# A minibinder on the helix and strands of a DUF2845 domain

The binder covers a patch made of a short helix, neighbouring strands and adjoining loops, where acidic and basic side chains mix with aromatic ones. This surface belongs to a DUF2845 domain-containing protein from an unclassified Pseudomonas.

Target sequence: MSRSLTCAILTLTVLLTSPAQASTMRCGSQLISVGDHAFEVERKCGTPVSQAVIGSKESFSGNYRYSEQVRIEEWIYGPDHGMYRYLRFEGGRLIRIDSKRGQ

Starting binder, 77 residues: QSFSPEDQRLIQELLELLRELEREYGYSPPPPGEGYTPYERGFAEYLLRQYRRQNPGPVDRDALRRFSEREYRAYRQ

Backbone model:
């Protein structure tokens, strides 16, 4: 009888990379925040390793009386100690910051 | 930093536009005789770089102006 249920549970600690969302980001001695304009971000953090327009969206103002197309951009900073920062801009304003550990 | 003569003229036009927009939004002009600050020049240079990245080819001055006005409104929001 060869019924051996010796489950060697391999405790493989796999670090699943998942994005983390933040409202601020440190660039040297300076901070940027969600809501900052892209000029201020570039001034404080320098040139990103990638800048791309990834889309556009319609934006309303004047209680939905006016609309305009605004660009959506993604900027990537890093690596910094294995971390990458993904910055989303809408109409030149920083909307979100995501962090992801790279390979 | 290494701007062509055309880019230098466009940057000057953008600096003038930024001063117009500052007045329209109710901000005081800088003191007489000081010229453009490094911050103002940096913003104008930023505008031209971003415009050219997004719009390759010859510069359309009306489009550059409209782009810059949108960027300025976003900056003041």

None of these binders has been made or tested, so every structure and every effect on binding is a prediction. Each variant is compared with the working design, the best one up to that point.

## The binder's second and third helices

Q: Would R76K hurt how this binder sticks to the target?

A: Yes, it is predicted to hurt badly. Binder R76, in the third helix, has no steady contact with the target, and lysine keeps its positive charge. Even so, the variant cannot be placed on the target with confidence. The contacts do not explain this, so the working design stays without our knowing why arginine matters here.

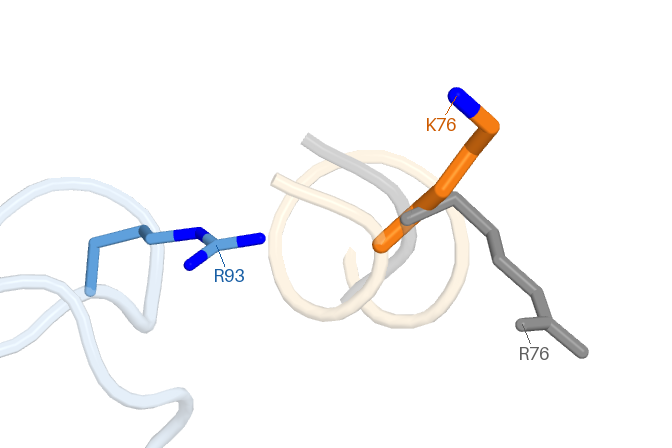
R76K overlaid on the working design's pose near target R93, with the old side chain in gray, the new one in orange and the target in blue. Only one of the repeated predictions is pictured each time, with dashes for its possible hydrogen bonds; a bond that most other predictions lack is treated as absent in the text.

Q: Is Y39L an upgrade?

A: No, it is a large predicted downgrade. Binder Y39, in the second helix, rests against target F39 and R43 and hydrogen-bonds to target E40. With leucine, no dependable binding arrangement emerges. Leucine has neither the ring nor the hydroxyl, and a purely hydrocarbon side chain may be a poor neighbour for those two charged target residues.

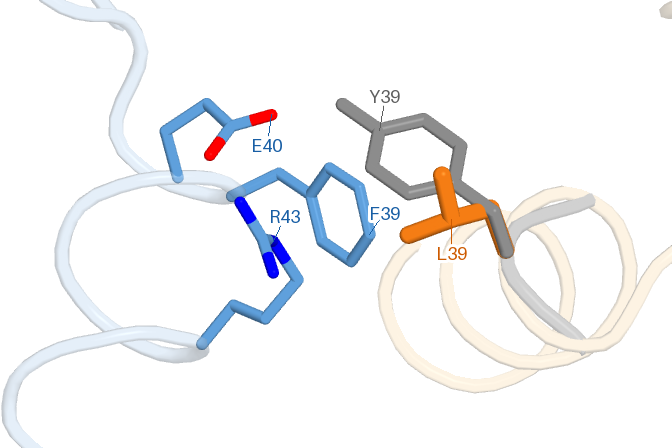
Y39L overlaid on the working design's pose, with target F39, E40 and R43.

Q: Is R49N expected to be affinity-enhancing or affinity-reducing?

A: It is expected to be reducing. Binder R49 extends from the second helix to form a salt bridge with E42 in the target's helix. Asparagine is neutral and much shorter, and the variant's position on the target becomes uncertain. Losing that charge pair is the likely cause, and R49 stays.

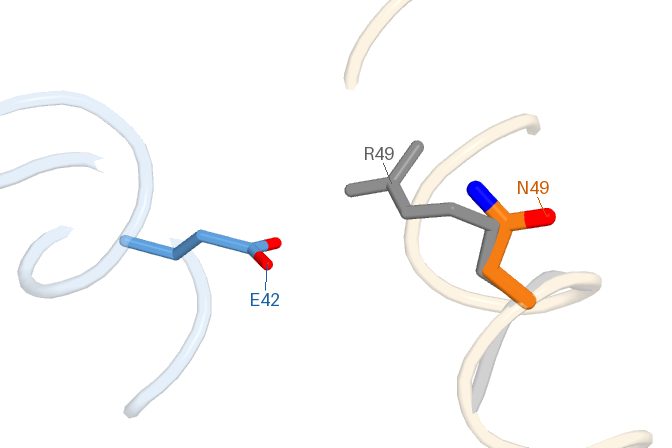
R49N overlaid on the working design's pose, beside target E42.

Q: Would E71R weaken the binder's hold?

A: Yes, severely, according to the prediction. Binder E71, in the third helix, forms a salt bridge with target R71 and hydrogen-bonds to target H37, with one bond involving backbone. The arginine variant finds no reliable fit. Reversing the charge would put one arginine against another and remove a hydrogen-bond acceptor, either of which could unsettle the site.

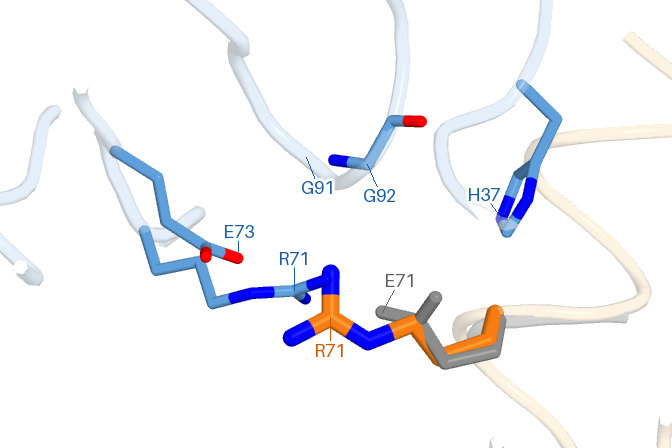
E71R overlaid on the working design's pose, among target H37, R71, E73, G91 and G92.

Q: Does Y75G count as an upgrade?

A: No, it is modelled as a downgrade. Binder Y75, one turn further along the third helix, lies against target H37. Glycine leaves no side chain to cover that histidine, and the complex is no longer predicted with confidence. Glycine also tends to loosen helices, so lost packing and added flexibility may both contribute.

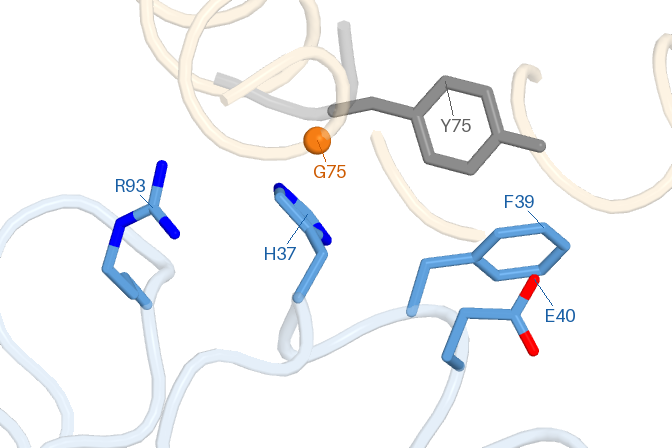
Y75G, with target H37, F39, E40 and R93.

Q: Should we expect F43R to enhance affinity or reduce it?

A: We should expect a large reduction. Binder F43, in the second helix, sits against target F39, one aromatic ring meeting another. With arginine, the binder has no clear placement. Arginine can stack on rings, but this spot probably needs a nonpolar partner, and partly burying a charge is costly.

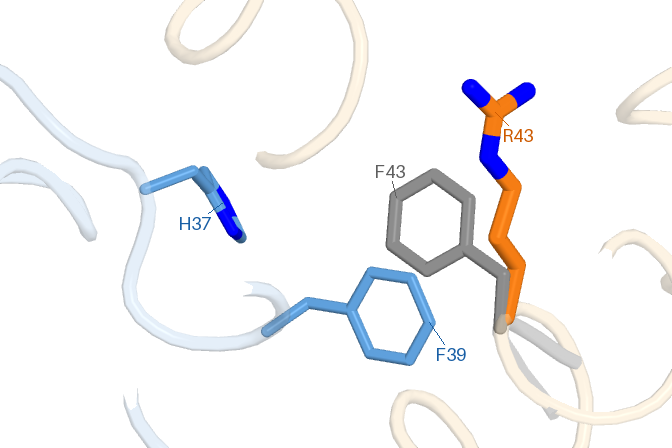
F43R overlaid on the working design's pose, with target H37 and F39.

Q: Would E71S hurt binding?

A: Yes, it is predicted to hurt a great deal. The bonds from binder E71 to target H37 and R71 are again at stake, and again no trustworthy complex appears. Serine brings no positive charge, so repulsion cannot be the whole story at this position. Together, the two substitutions suggest that glutamate's own reach and negative charge are what count.

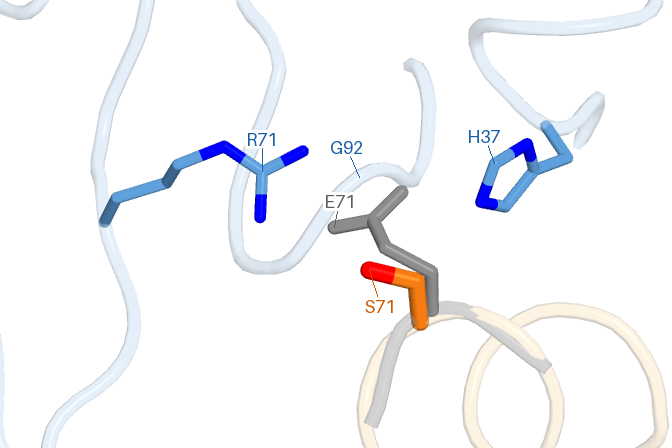
E71S overlaid on the working design's pose, with target H37, R71 and G92.

## Around target H37, F39 and R93

Q: Is Y39E an upgrade?

A: Yes, it is a predicted upgrade, and it joins the working design. The binder gives up the tyrosine's packing on target F39 and R43 and its hydrogen bond to target E40. The new glutamate even lies close to E40, an unfavourable pairing of like charges.

Elsewhere, however, binder Y75 gains a hydrogen bond to target E40. The benefit may therefore be indirect, coming from a small shift in how the binder sits. Since leucine fares poorly at binder position 39, polarity may matter more here than a ring.

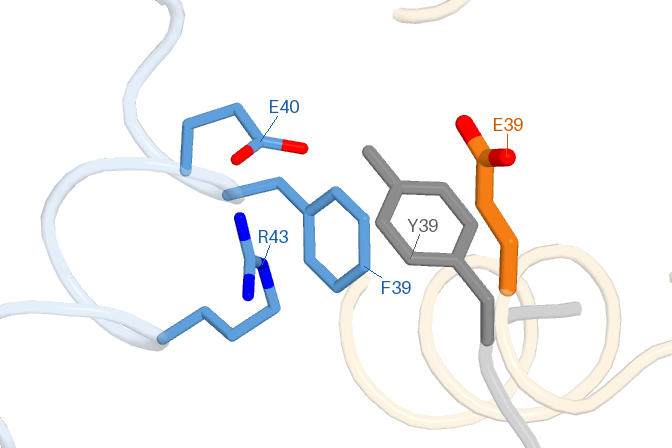
Y39E, with target F39, E40 and R43.

Q: Which way is Y75R expected to move affinity?

A: It is expected to reduce it sharply. In the working design, binder Y75 now lies across target H37, F39 and E40 and hydrogen-bonds to E40. Arginine might seem a natural partner for that glutamate, yet the variant has no convincing position on the target. As with glycine, the missing aromatic surface is a plausible reason.

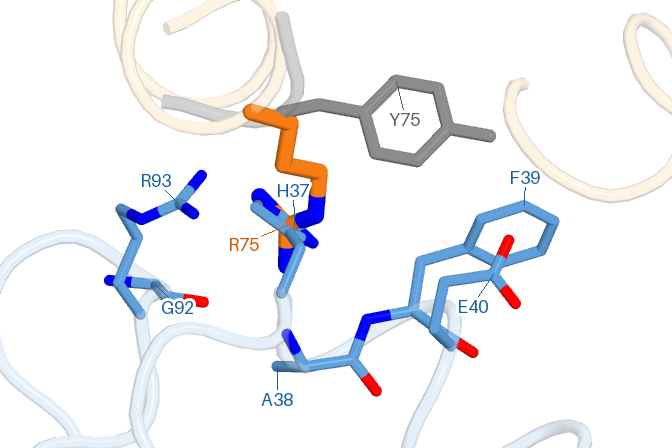
Y75R overlaid on the working design's pose, with target H37, A38, F39, E40, G92 and R93.

Q: Would A74L hurt how the binder sticks?

A: No, it should actually help, and it is carried forward alongside Y39E. Binder A74, in the third helix, touches target R93 and shares a backbone hydrogen bond with it. Leucine settles against target G91 instead, and the backbone bond to R93 passes to binder Y75.

There are apparent costs. Binder Q54 loses a hydrogen bond to target E73, binder E71 loses one to target H37, and binder R70 approaches the like-charged target R71. A reasonable inference is that the larger nonpolar side chain fills space beside the glycine well enough to outweigh them.

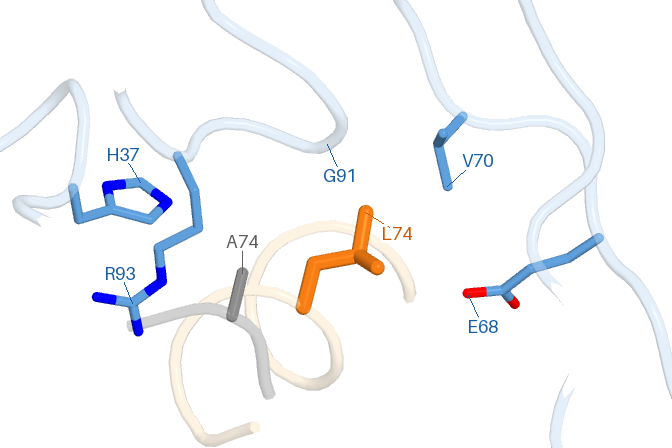
A74L, with target H37, E68, V70, G91 and R93.

Q: Is S68A an upgrade?

A: No, it is more of a sidegrade in the prediction. Neither serine nor alanine at binder position 68, in the third helix, keeps a steady contact with the target. Alanine generally suits helices, but no advantage shows here, so the working design keeps serine.

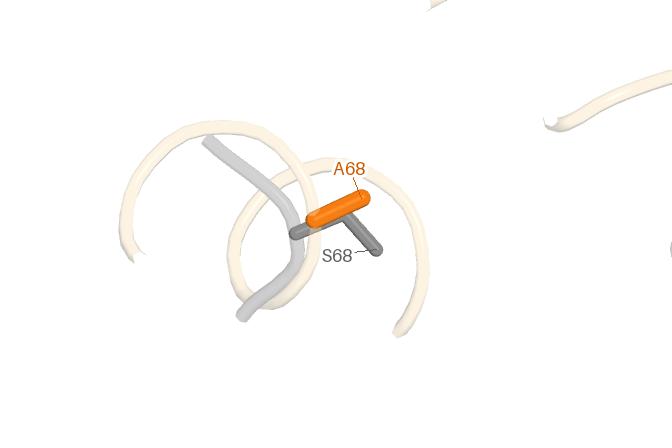
S68A, with no target residue close enough to be drawn.

Q: Is Q50M expected to be affinity-enhancing or affinity-reducing?

A: It is expected to be strongly reducing. Binder Q50, in the second helix, only brushes target E42, Q51 and E73. Methionine makes a new contact with target R71, but the binder loses the salt bridge from its R53 to target E73, the packing of its Q54 on target R71, and that of its L74 on target G91. Methionine may be displacing its neighbours, so a new contact has to be weighed against what it disturbs.

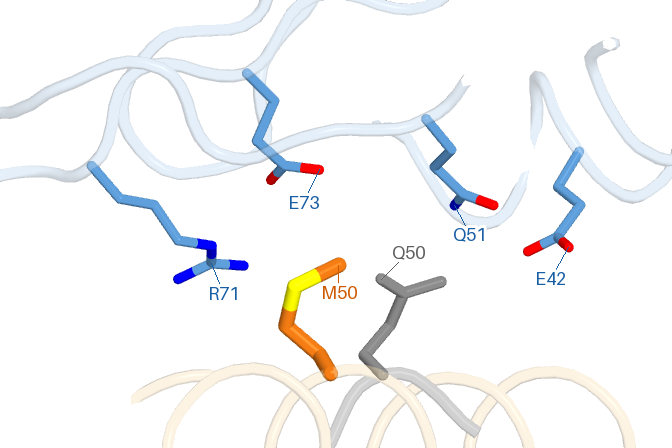
Q50M, with target E42, Q51, R71 and E73.

Q: Would Y75L loosen the binder's grip?

A: Yes, the computed loss is large. Binder Y75 at this stage covers target H37 and F39 and has the backbone hydrogen bond to target R93. Leucine retains only the H37 contact, and binder Q54 also comes away from target V53. With glycine, arginine and leucine all falling short, the site seems to need a broad, flat side chain that spans both target rings.

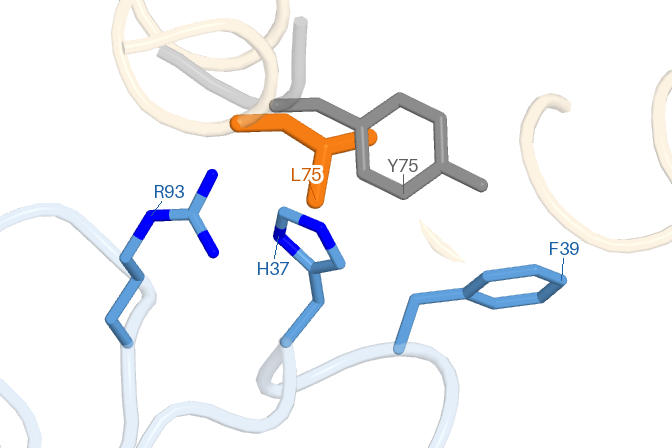
Y75L, with target H37, F39 and R93.

Q: Is E39W an upgrade?

A: No, it is predicted to be a major downgrade. Binder E39 now rests against target F39, which might seem to invite a large ring, but the tryptophan variant cannot be positioned reliably. Tyrosine is workable here and glutamate better, while leucine and tryptophan are both poor. That pattern suggests that the position favours a side chain with a polar tip.

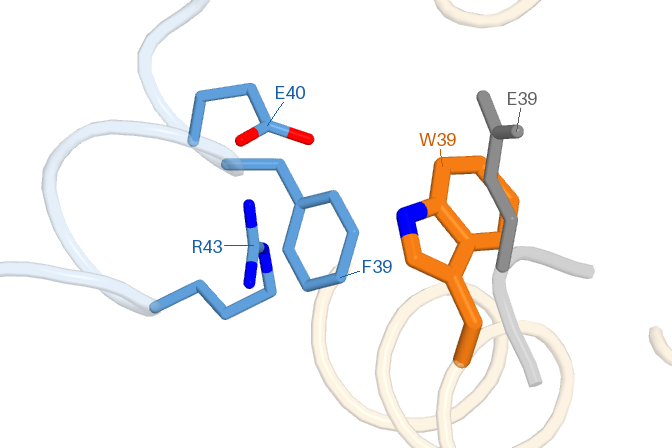
E39W, with target F39, E40 and R43.

## Along the target's strands

Q: Do we expect Q77Y to raise affinity or lower it?

A: We expect it to lower affinity considerably. Q77, the binder's last residue, lies just beyond the third helix and grazes target E68 and R93. Tyrosine establishes no lasting contact in its place. Such faint contacts do not account for so large a change, and glutamine stays.

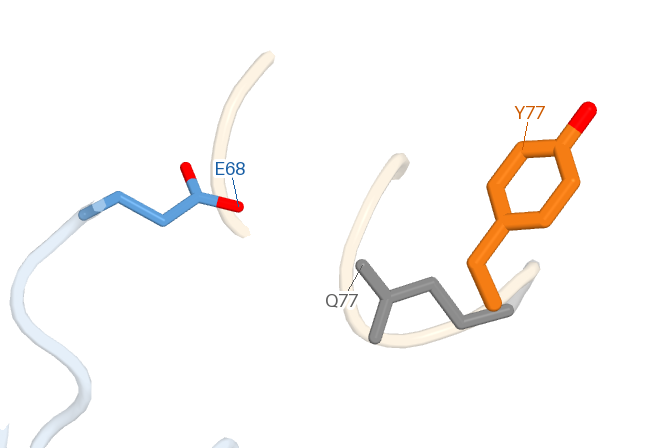
Q77Y, near target E68.

Q: Would R53A hurt binding?

A: No, it likely has no real effect, and the working design keeps arginine. Binder R53, in the second helix, leans on target Q51 and forms a salt bridge with target E73. Alanine keeps the Q51 contact and gives up the bridge. Meanwhile, binder Y46 gains packing on target E42, and binder Q50 gains hydrogen bonds to target E42 and Q51. These may compensate, which would make this salt bridge more dispensable than the one from binder R49.

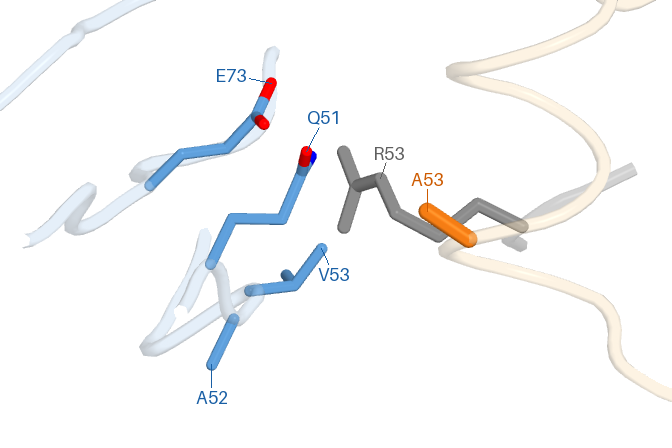
R53A, with target Q51, A52, V53 and E73.

Q: Is R70E an upgrade?

A: No, it is a predicted downgrade. Binder R70, in the third helix, sits near the positively charged target R71. Glutamate removes that pairing but lands near the negatively charged target E68, and binder Q54 loses its packing on target R71. On a surface with both charges, a reversal can apparently trade one repulsion for another.

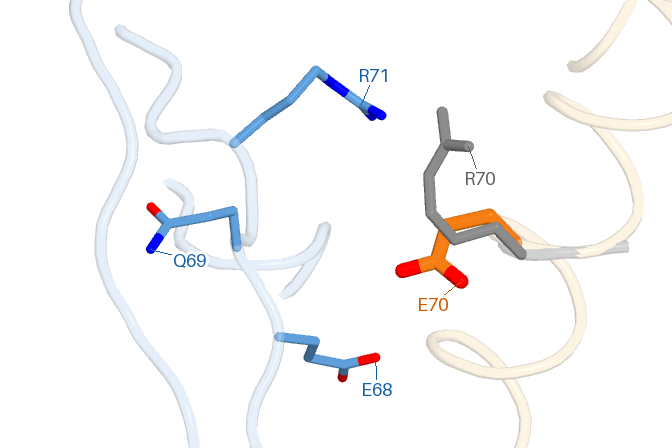
R70E, with target E68, Q69 and R71.

Q: Is Q54L expected to be affinity-enhancing or affinity-reducing?

A: It is expected to be strongly enhancing, and it enters the working design. Binder Q54, in the second helix, lies against target V53 and R71, while leucine keeps only the R71 contact. The glutamine has already lost its hydrogen bond to target E73, so its amide may be poorly satisfied. Leucine could meet the hydrocarbon stretch of the arginine without that cost, though the contacts alone do not explain the size of the gain.

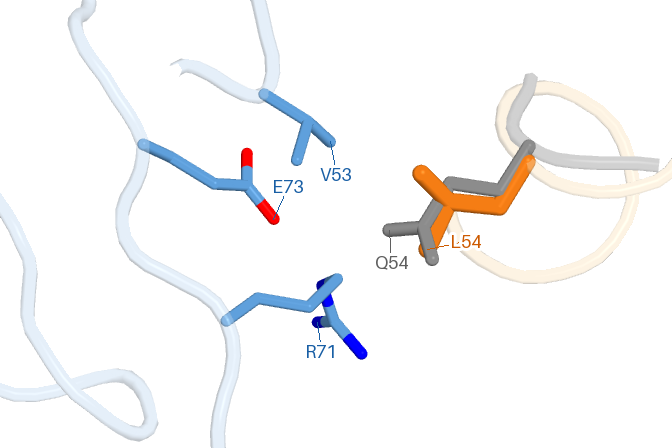
Q54L, with target V53, R71 and E73.

## The whole interface

The best design carries Y39E, A74L and Q54L. It is predicted to bind far better than the starting binder, and its interface is modelled with confidence.

Final sequence: QSFSPEDQRLIQELLELLRELEREYGYSPPPPGEGYTPEERGFAEYLLRQYRRLNPGPVDRDALRRFSEREYRLYRQ

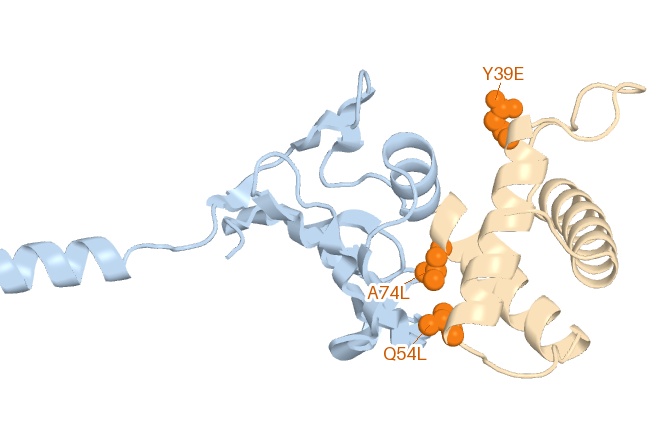
The final complex, with the target in pale blue, the binder in pale orange and the side chains that differ from the start as orange spheres.

The predictions favour aromatic cover for the target's H37, A38 and F39. Binder F43 meets F39, binder Y75 spans H37 and F39, and binder Y46 touches all three, although no variant changes it. Along the strands they favour leucine at binder position 54, against target R71, and at 74, which in the final complex rests on target V70.

They also favour keeping two charge pairs: binder R49 with target E42, and binder E71 with target R71. Arginine is preferred to glutamate at binder position 70, where it ends up forming a salt bridge with target E68, as does binder R73. Glutamate is the best residue tried at binder position 39, while positions 53 and 68 tolerate alanine.

The changes to avoid, by these predictions, are removing the rings at binder positions 43 and 75, breaking either charge pair, and placing leucine or tryptophan at 39 or methionine at 50. Binder R76 and Q77 are also best left as they are, even though their contacts say little about why.